# Recognition of a DUF1484 family protein by a helical minibinder

The starting design was an 89-residue minibinder that laid its second and third helices against a largely helical DUF1484 family protein from Enterobacterales. All structures and outcomes described here were computed, not measured, and real binding may differ.

Target sequence: MTDTHATPADSTITIFRDLIASLPFAQLDDIQLCDLGAIAAESVEGLCHGLHYLGDTLQNDVELPQESLSQLGACLNATAHLIPALLEMCEQAERHVRTVTTVSDAPFTTQ

Starting binder sequence: MLKKLIKILKKLLKELKEFEASNELIKALIKIGITIFKAVIKIFESIADGDGDDDDDDVEKLFKGFKKFFKNFKKLLKRLDFILEKNKQ

The two are predicted to dock like this:
């Protein structure tokens, strides 16, 4: 049953996404879900803006010492683990919000 | 003005390090945030050290993006911690 985790372990960037997916989002009301989703989306945007300007910096012939390159690598690795988790929070919020489409009928179109 | 921006980032890093969480997922997310913070601070220090034309729009745009991320990330951690504390009981 519990193999030695022989899966390639190379695709670890989904670990935090999967943990987020297991959280009890059904216990949140719509206001909490919308707030959570908005904050997660804004976090991704800020991170992507930062990544964009780091990339521009590297393309402008900036030579970084090896120590700074190692830190950049750590930043990229950490970011790769974080973005899927943030996007999962957005998806879970959308999935659990109840005011958009409904399970019952749709009498709101009687106008 | 780069030194001022670096000080602000170090202050935000200290706030993240002081965030106390009981849940292991939240602790791991804090560690990821700390790793990003340290790397961003180091990159800013390299920029301040190296180019000599340091006070233009590029530096401020870089700072703005990461500052927005860290503020929102801290809010996110508070919300997740609250949800998880309710579940622990």
């Amino acid at each position: 049953m519990t193999d030695t985790h022989a899966t390639p372990a190379d695709s670890t960037i989904t670990i935090f996404r999967d943990l987020i997916a297991s959280l009890p989002f059904a216990q949140l009301d719509d206001i909490q879900l919308c707030d959570l989703g908005a904050i997660a989306a804004e976090s991704v945007e800020g991170l992507c803006h930062g990544l964009h300007y780091l990339g521009d910096t590297l393309q402008n012939d900036v030579e970084l010492p090896q120590e700074s390159l190692s830190q950049l690598g750590a930043c990229l690795n950490a970011t790769a683990h974080l973005i899927p988790a943030l996007l999962e929070m957005c998806e879970q919020a959308e999935r659990h919000v109840r005011t958009v489409t409904t399970v019952s009928d749709a009498p709101f179109t009687t106008q | 003005m780069l030194k001022k921006l670096i000080k602000i980032l170090k202050k935000l890093l200290k706030e993240l390090k002081e965030f106390e969480a009981s849940n292991e997922l939240i602790k791991a997310l804090i560690k990821i945030g700390i790793t990003i913070f340290k790397a961003v601070i180091k990159i800013f220090e390299s920029i301040a050290d190296g180019d000599g034309d340091d006070d233009d729009d590029d530096v401020e745009k870089l700072f703005k993006g990461f500052k927005k991320f860290f503020k929102n990330f801290k809010k996110l951690l508070k919300r997740l911690d609250f949800i998880l504390e309710k579940n622990k009981q």

The binder's second helix ran from Leu25, against target Phe16, Leu19 and Leu23, to Ser46, hydrogen-bonded to target Ser68. The third helix set Leu62, Phe69 and Leu76 against mostly nonpolar surfaces, and its Arg79 formed a salt bridge with target Asp35. Each variant carried mutations in the current lead, the best binder up to that point.

## Leu25 to Met and Arg79 to Asn

When Leu25 to Met and Arg79 to Asn were applied, predicted binding went down. The variant could not be placed reliably on the target and was set aside. Asparagine lacks the charge to pair with target Asp35, while flexible methionine may have suited the patch around target Phe16 less well than leucine.

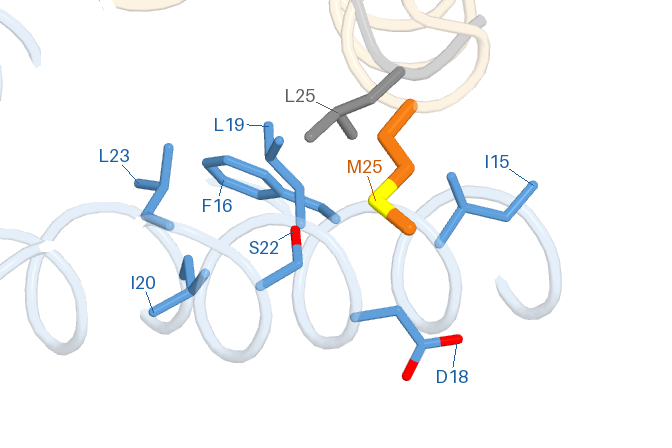
Leu25 to Met near target Phe16, Leu19 and Leu23, with the old side chain gray, the new one orange and target residues blue. These views use one predicted model apiece and draw its polar contacts as dashes; the text follows the consensus of the predictions, so the two can differ.

## Leu80 to Arg and Ile83 to Leu

After Leu80 to Arg and Ile83 to Leu, the binder was expected to bind more loosely, and neither was kept. Late in the third helix, Leu80 had rested on target Met89 and Ile83 on target Leu28. No dependable complex emerged, but a charge in this nonpolar region was a plausible liability.

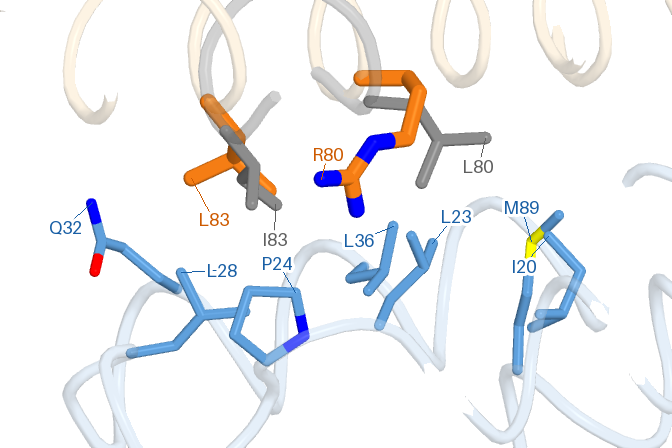
Leu80 to Arg and Ile83 to Leu, overlaid on the earlier pose near target Leu28 and Met89.

## Ala39 to Glu and Leu76 to Gln

Ala39 to Glu with Leu76 to Gln was predicted to be affinity-reducing and was dropped. Ala39 had lain against target Gln71 and Cys75, and Leu76 against target Leu36, Ile39 and Met89. The new arrangement was uncertain, though either mutation could have buried a polar group without replacing its hydrogen bonds to water.

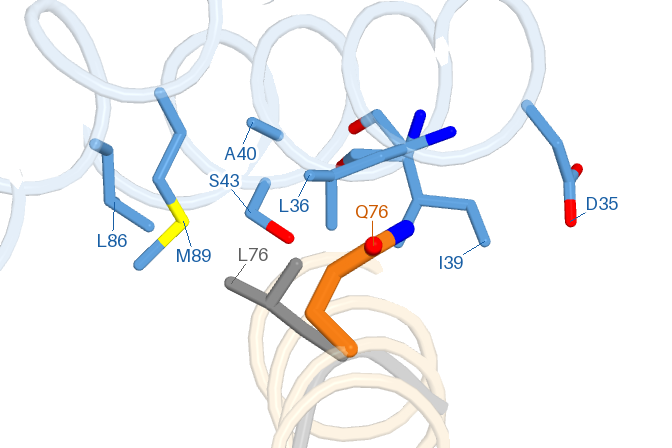
Leu76 to Gln, overlaid on the earlier pose near target Leu36, Ile39 and Met89.

## Asn72 to Trp and Ile83 to Trp

Compared with the current lead, the binder carrying Asn72 to Trp and Ile83 to Trp lost predicted affinity, so the starting design stood. The original residues had touched target Ser43 and Leu28, respectively. Indole rings may have been too bulky there, although no trustworthy placement was available to confirm this.

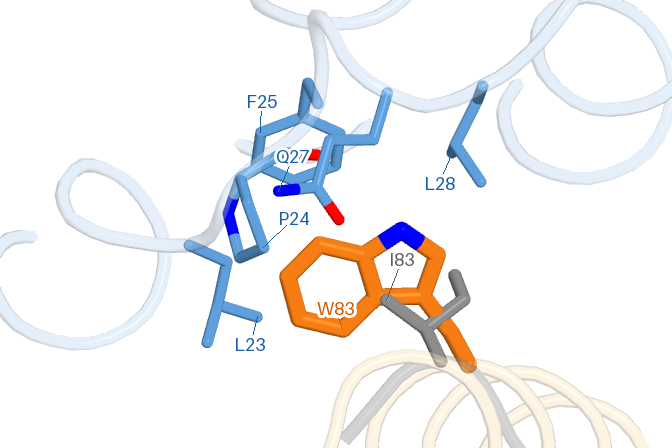
Ile83 to Trp, overlaid on the earlier pose near target Pro24, Gln27 and Leu28.

## Lys68 to Arg

Predicted binding by the Lys68 to Arg variant surpassed that of the current lead, which it replaced. From the third helix, lysine had only grazed target Glu42 and Glu45. Arginine formed salt bridges with both and lay against target Gly46. Its longer reach and broad guanidinium group probably suited carboxylates spaced a helical turn apart.

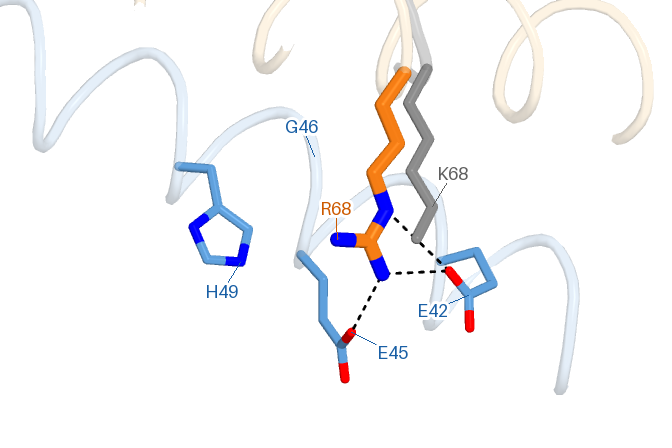
Lys68 to Arg beside target Glu42, Glu45 and Gly46.

## Phe69 to Gly and Leu76 to Val

With Phe69 to Gly and Leu76 to Val applied, computed binding fell sharply. The variant had no well-defined position on the target and was discarded. Glycine removed a ring that had covered target Ser43, Gly46, Leu47 and Leu82, while valine shortened a side chain facing target Leu36, Ile39, Ala40 and Met89. Lost packing and a less stable helix were both plausible causes.

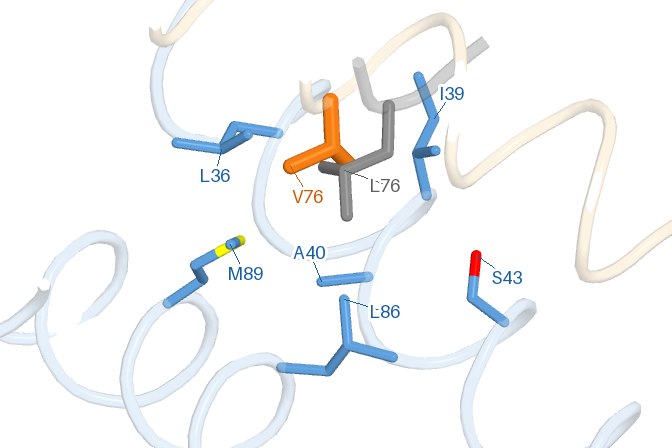
Leu76 to Val near target Leu36, Ile39, Ala40 and Met89.

## Ile32 to Leu and Ser46 to Glu

After Ile32 to Leu and Ser46 to Glu, the binder was predicted to bind far more tightly, and both second-helix mutations were carried forward. Leu32 retained target Phe16, Ala78 and Leu82 and also reached target His81. Glu46 preserved the hydrogen bond to target Ser68 and extended its packing from target Pro65 to Leu64 and Ser68. Each seemed to enlarge an existing contact, but their contributions could not be separated.

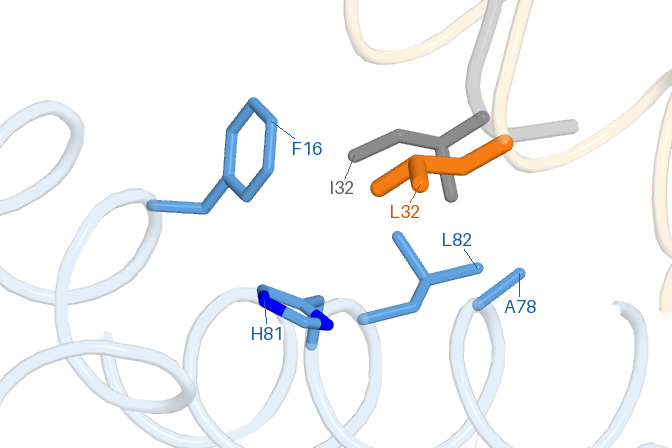
Ile32 to Leu among target Phe16, Ala78, His81 and Leu82.

## Arg68 to Lys and Asn87 to Glu

The prediction marked Arg68 to Lys with Asn87 to Glu as strongly affinity-reducing, and the pair was rejected. Lysine here maintained the salt bridges to target Glu42 and Glu45 but lost close packing against the latter. Near the binder's C-terminus, Glu87 stayed on target Pro24 without asparagine's hydrogen bond to target Gln27. These modest differences only partly explained so large a decline.

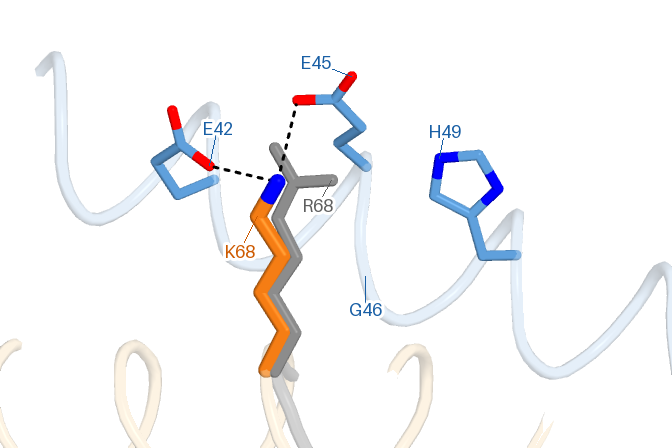
Arg68 to Lys beside target Glu42, Glu45 and Gly46.

## Lys42 to Asn and Ile47 to Phe

Relative to the current lead, the binder with Lys42 to Asn and Ile47 to Phe showed essentially no change in predicted affinity and was not adopted. Asn42 exchanged packing against target Ser68 for a hydrogen bond, and Phe47 reached target Val62 as well as Thr57. The new contacts at this end of the second helix apparently brought little net benefit.

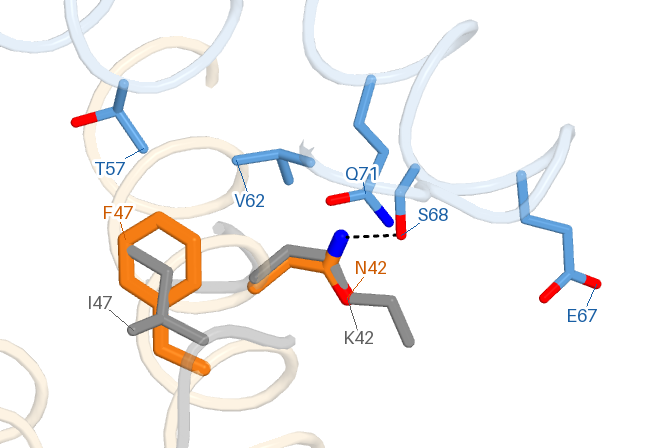
Lys42 to Asn and Ile47 to Phe near target Thr57, Val62, Ser68 and Gln71.

## Leu25 to Tyr and Ala39 to Leu

Modelled binding by the variant with Leu25 to Tyr and Ala39 to Leu trailed far behind that of the current lead. Tyr25 left target Phe16 and Leu23 for Ile15 and Asp18, and Leu39 added target Leu72. Binder Glu46 also lost its hydrogen bond to target Ser68, suggesting that the extra bulk had unseated the second helix. Neither mutation was retained.

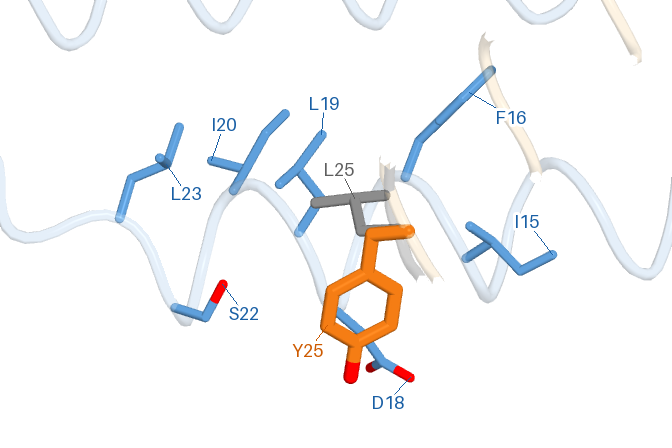
Leu25 to Tyr near target Ile15, Phe16, Asp18, Leu19 and Leu23.

## Gly65 to Arg

When Gly65 to Arg was introduced, predicted binding dropped steeply, so glycine stayed. It had sat in the third helix, just brushing target Gly46, Leu47, His49 and Gly50. Arginine gained a hydrogen bond to target His49, but the binder's second helix lost contacts with target Leu64 and Gln71. A long side chain probably disturbed the close approach of the helices.

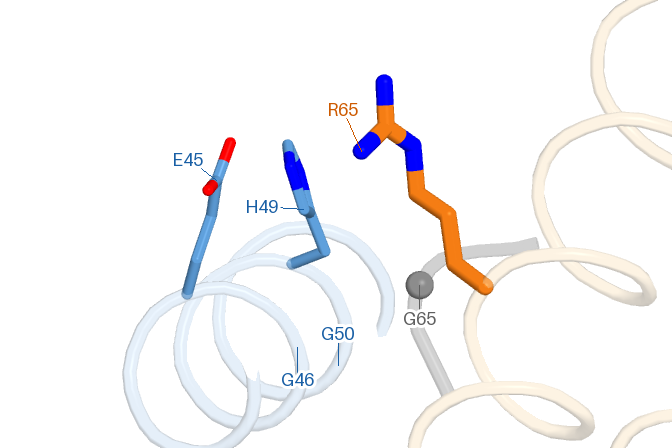
Gly65 to Arg opposite target Gly46, His49 and Gly50.

## Ala39 to Gly and Lys42 to Gln

After Ala39 to Gly and Lys42 to Gln, the binder was expected to bind more tightly and became the current lead. Gly39 only skimmed target Gln71 and Cys75, where alanine had packed, while Gln42 added a hydrogen bond to target Ser68. The new bond, the extra room or both may have helped.

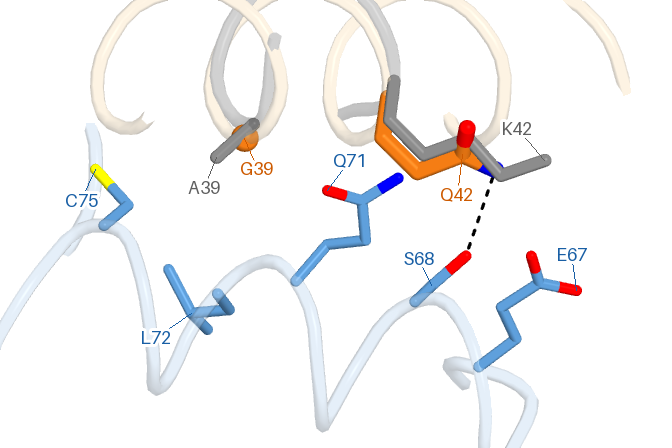
Lys42 to Gln and Ala39 to Gly near target Ser68, Gln71 and Cys75.

## Ile43 to Pro and Leu76 to Phe

Ile43 to Pro with Leu76 to Phe was computed to be strongly affinity-reducing and went no further. Position 43 traded target Leu54 and Leu64 for Ser68, Gln71 and Leu72, and binder Gln42 switched its hydrogen bond from target Ser68 to Gln71. Phe76 added target Ala40 and Leu86. Proline, lacking a backbone amide hydrogen, may have distorted the second helix, though crowding by phenylalanine could not be excluded.

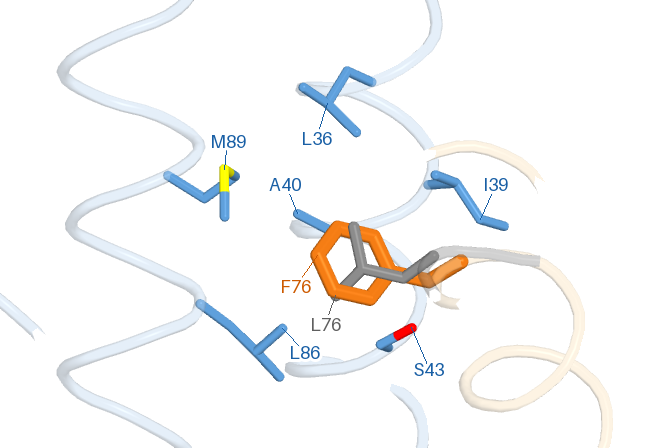
Leu76 to Phe among target Leu36, Ile39, Ala40, Leu86 and Met89.

## Phe73 to Tyr and Leu76 to Arg

Against the current lead, the binder carrying Phe73 to Tyr and Leu76 to Arg showed a large loss of predicted affinity. It found no convincing fit and was abandoned. Phe73 had leaned on target Leu82, and Leu76 on target Leu36, Ile39 and Met89. Burying a hydroxyl or a charge against these hydrophobic residues was probably costly.

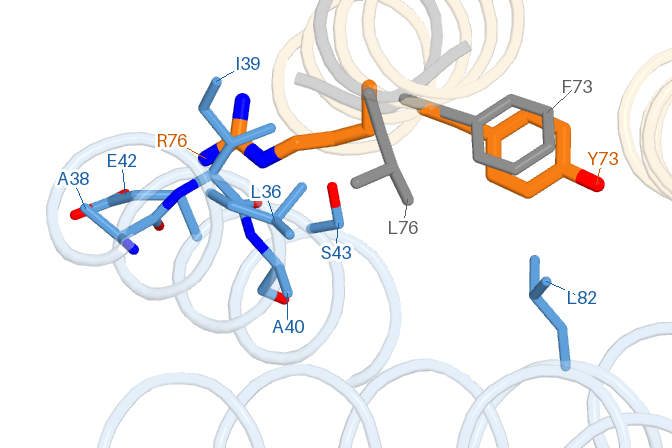
Leu76 to Arg and Phe73 to Tyr, overlaid on the earlier pose near target Leu36, Ile39, Ser43 and Leu82.

## Ile36 to Tyr and Phe69 to Asn

Predicted binding with Ile36 to Tyr and Phe69 to Asn fell short of that of the current lead, which remained in place. Tyr36 kept target Leu47 and Cys75 but lost Ala78 and Thr79, and Asn69 touched only target Gly46. Both mutations appeared to thin the nonpolar packing at the middle of the interface.

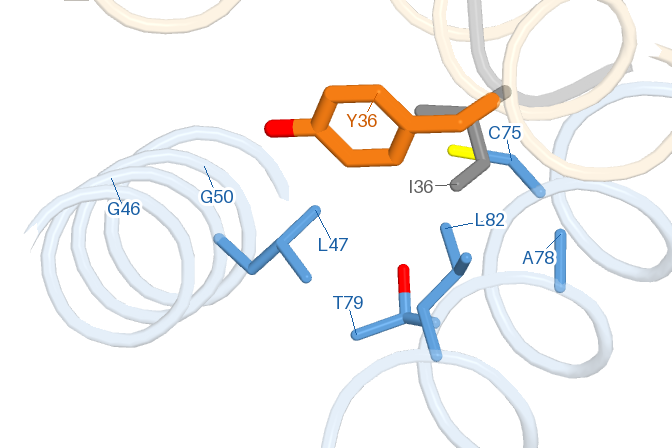
Ile36 to Tyr near target Leu47, Cys75, Ala78 and Thr79.

## Leu32 to Ile and Glu46 to Ala

Once Leu32 to Ile and Glu46 to Ala were applied, computed binding declined, and the pair was not kept. Ile32 retained only target Phe16, while Ala46 could not hydrogen-bond to target Ser68 and scarcely reached the neighbouring target loop. This agreed with the earlier gain at these positions, again without showing which mattered more.

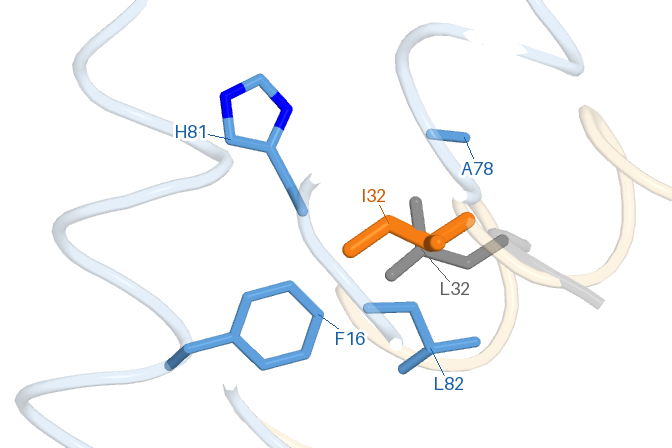
Leu32 to Ile near target Phe16, Ala78, His81 and Leu82.

## Met1 to Ser and Leu62 to Met

After Met1 to Ser and Leu62 to Met, tighter binding was predicted, and both mutations entered the current lead. Position 1 made no lasting target contact in either form. Met62 kept target Tyr53 and Leu54 but released Gly50, while binder Asp58 gained target Tyr53 and binder Phe66 gained target Leu51. Flexible methionine may have let the third helix settle, although its effect was not isolated.

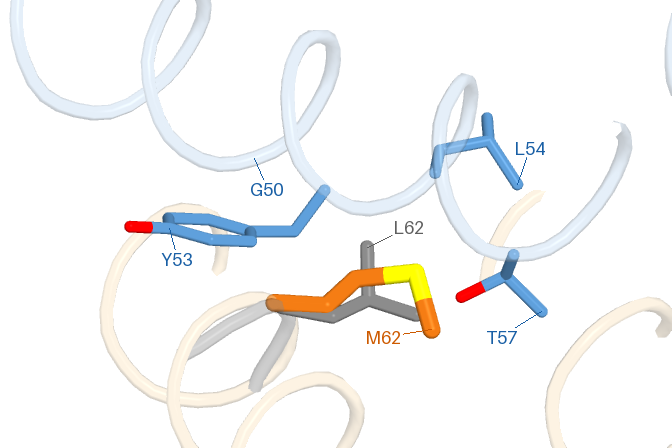
Leu62 to Met beside target Gly50, Tyr53 and Leu54.

## Asn72 to Ala

Asn72 to Ala was predicted to be roughly affinity-neutral, so asparagine remained. Midway along the third helix, alanine touched target Glu42 and Ser43 as asparagine had, suggesting that the amide was dispensable. Further along, binder Asn87 lost its hydrogen bond to target Gln27 without evident net cost.

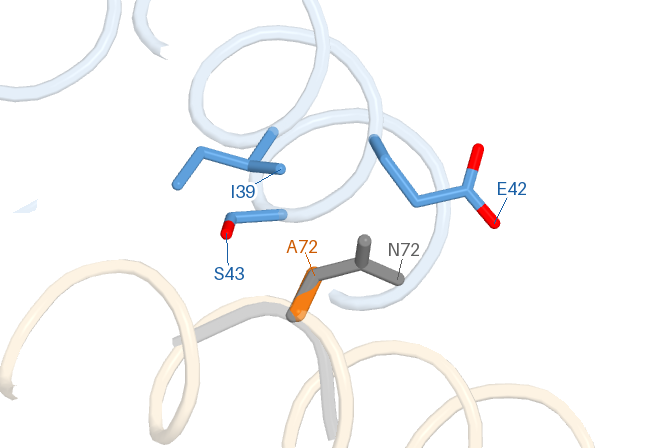
Asn72 to Ala near target Ile39, Glu42 and Ser43.

## Ile47 to Leu and Asp58 to Ile

In comparison with the current lead, the binder bearing Ile47 to Leu and Asp58 to Ile had about the same predicted affinity and was not taken forward. Leu47 kept target Thr57 and added Val62. Ile58 stayed on target Tyr53 and removed a negative charge near target Asp56. That repulsion may have been weak because water screened it.

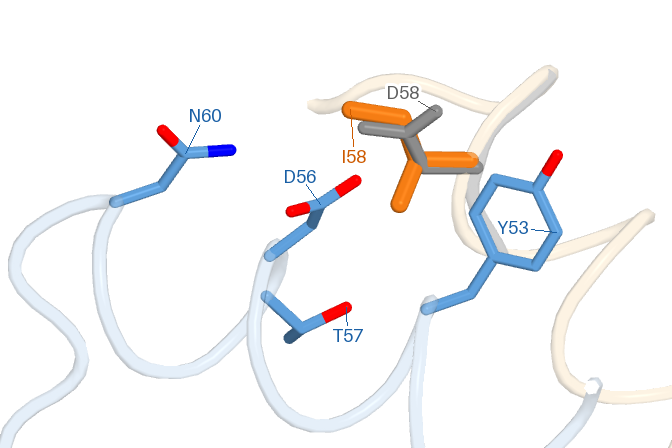
Asp58 to Ile near target Tyr53, Asp56 and Thr57.

## The final design

The best design combined Met1 to Ser, Ile32 to Leu, Ala39 to Gly, Lys42 to Gln, Ser46 to Glu, Leu62 to Met and Lys68 to Arg. Its interface was modelled with confidence, and its predicted binding far exceeded that of the starting design.

Final binder sequence: SLKKLIKILKKLLKELKEFEASNELIKALIKLGITIFKGVIQIFEEIADGDGDDDDDDVEKMFKGFKRFFKNFKKLLKRLDFILEKNKQ

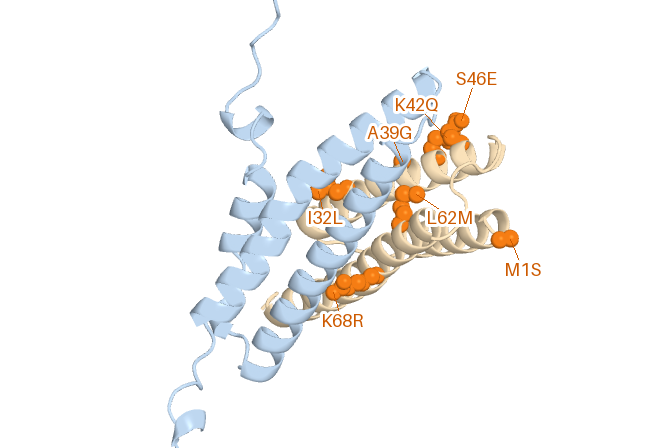
The final complex, with the target pale blue, the binder pale orange and side chains that differ from the start as orange spheres.

## What the target wants from a binder

The predictions favored a hydrophobic face spread over two helices. On the binder, this meant aliphatic Leu25, Leu32 and Ile36 along the surface from target Phe16 to Cys75, and flexible Met62 against target Tyr53 and Leu54. Aromatic Phe69 and Phe73 covered target Leu82, while Leu76 and Leu80 met target Met89.

Around that face, they favored polar side chains long enough to reach their partners. The clearest case was binder Arg68 between target Glu42 and Glu45. Binder Gln42 and Glu46 hydrogen-bonded to target Ser68, though each arrived with another mutation. Small residues suited binder positions 39 and 65, whereas positions 47, 58 and 72 allowed some variation.

The predictions disfavored arginine at binder position 65 and, on the evidence of paired mutations, proline within the second helix, polar groups in the hydrophobic face and bulky rings replacing its aliphatic residues. Every variant that replaced binder Leu76 fared worse, always alongside another change, so leucine remained the best-supported choice there.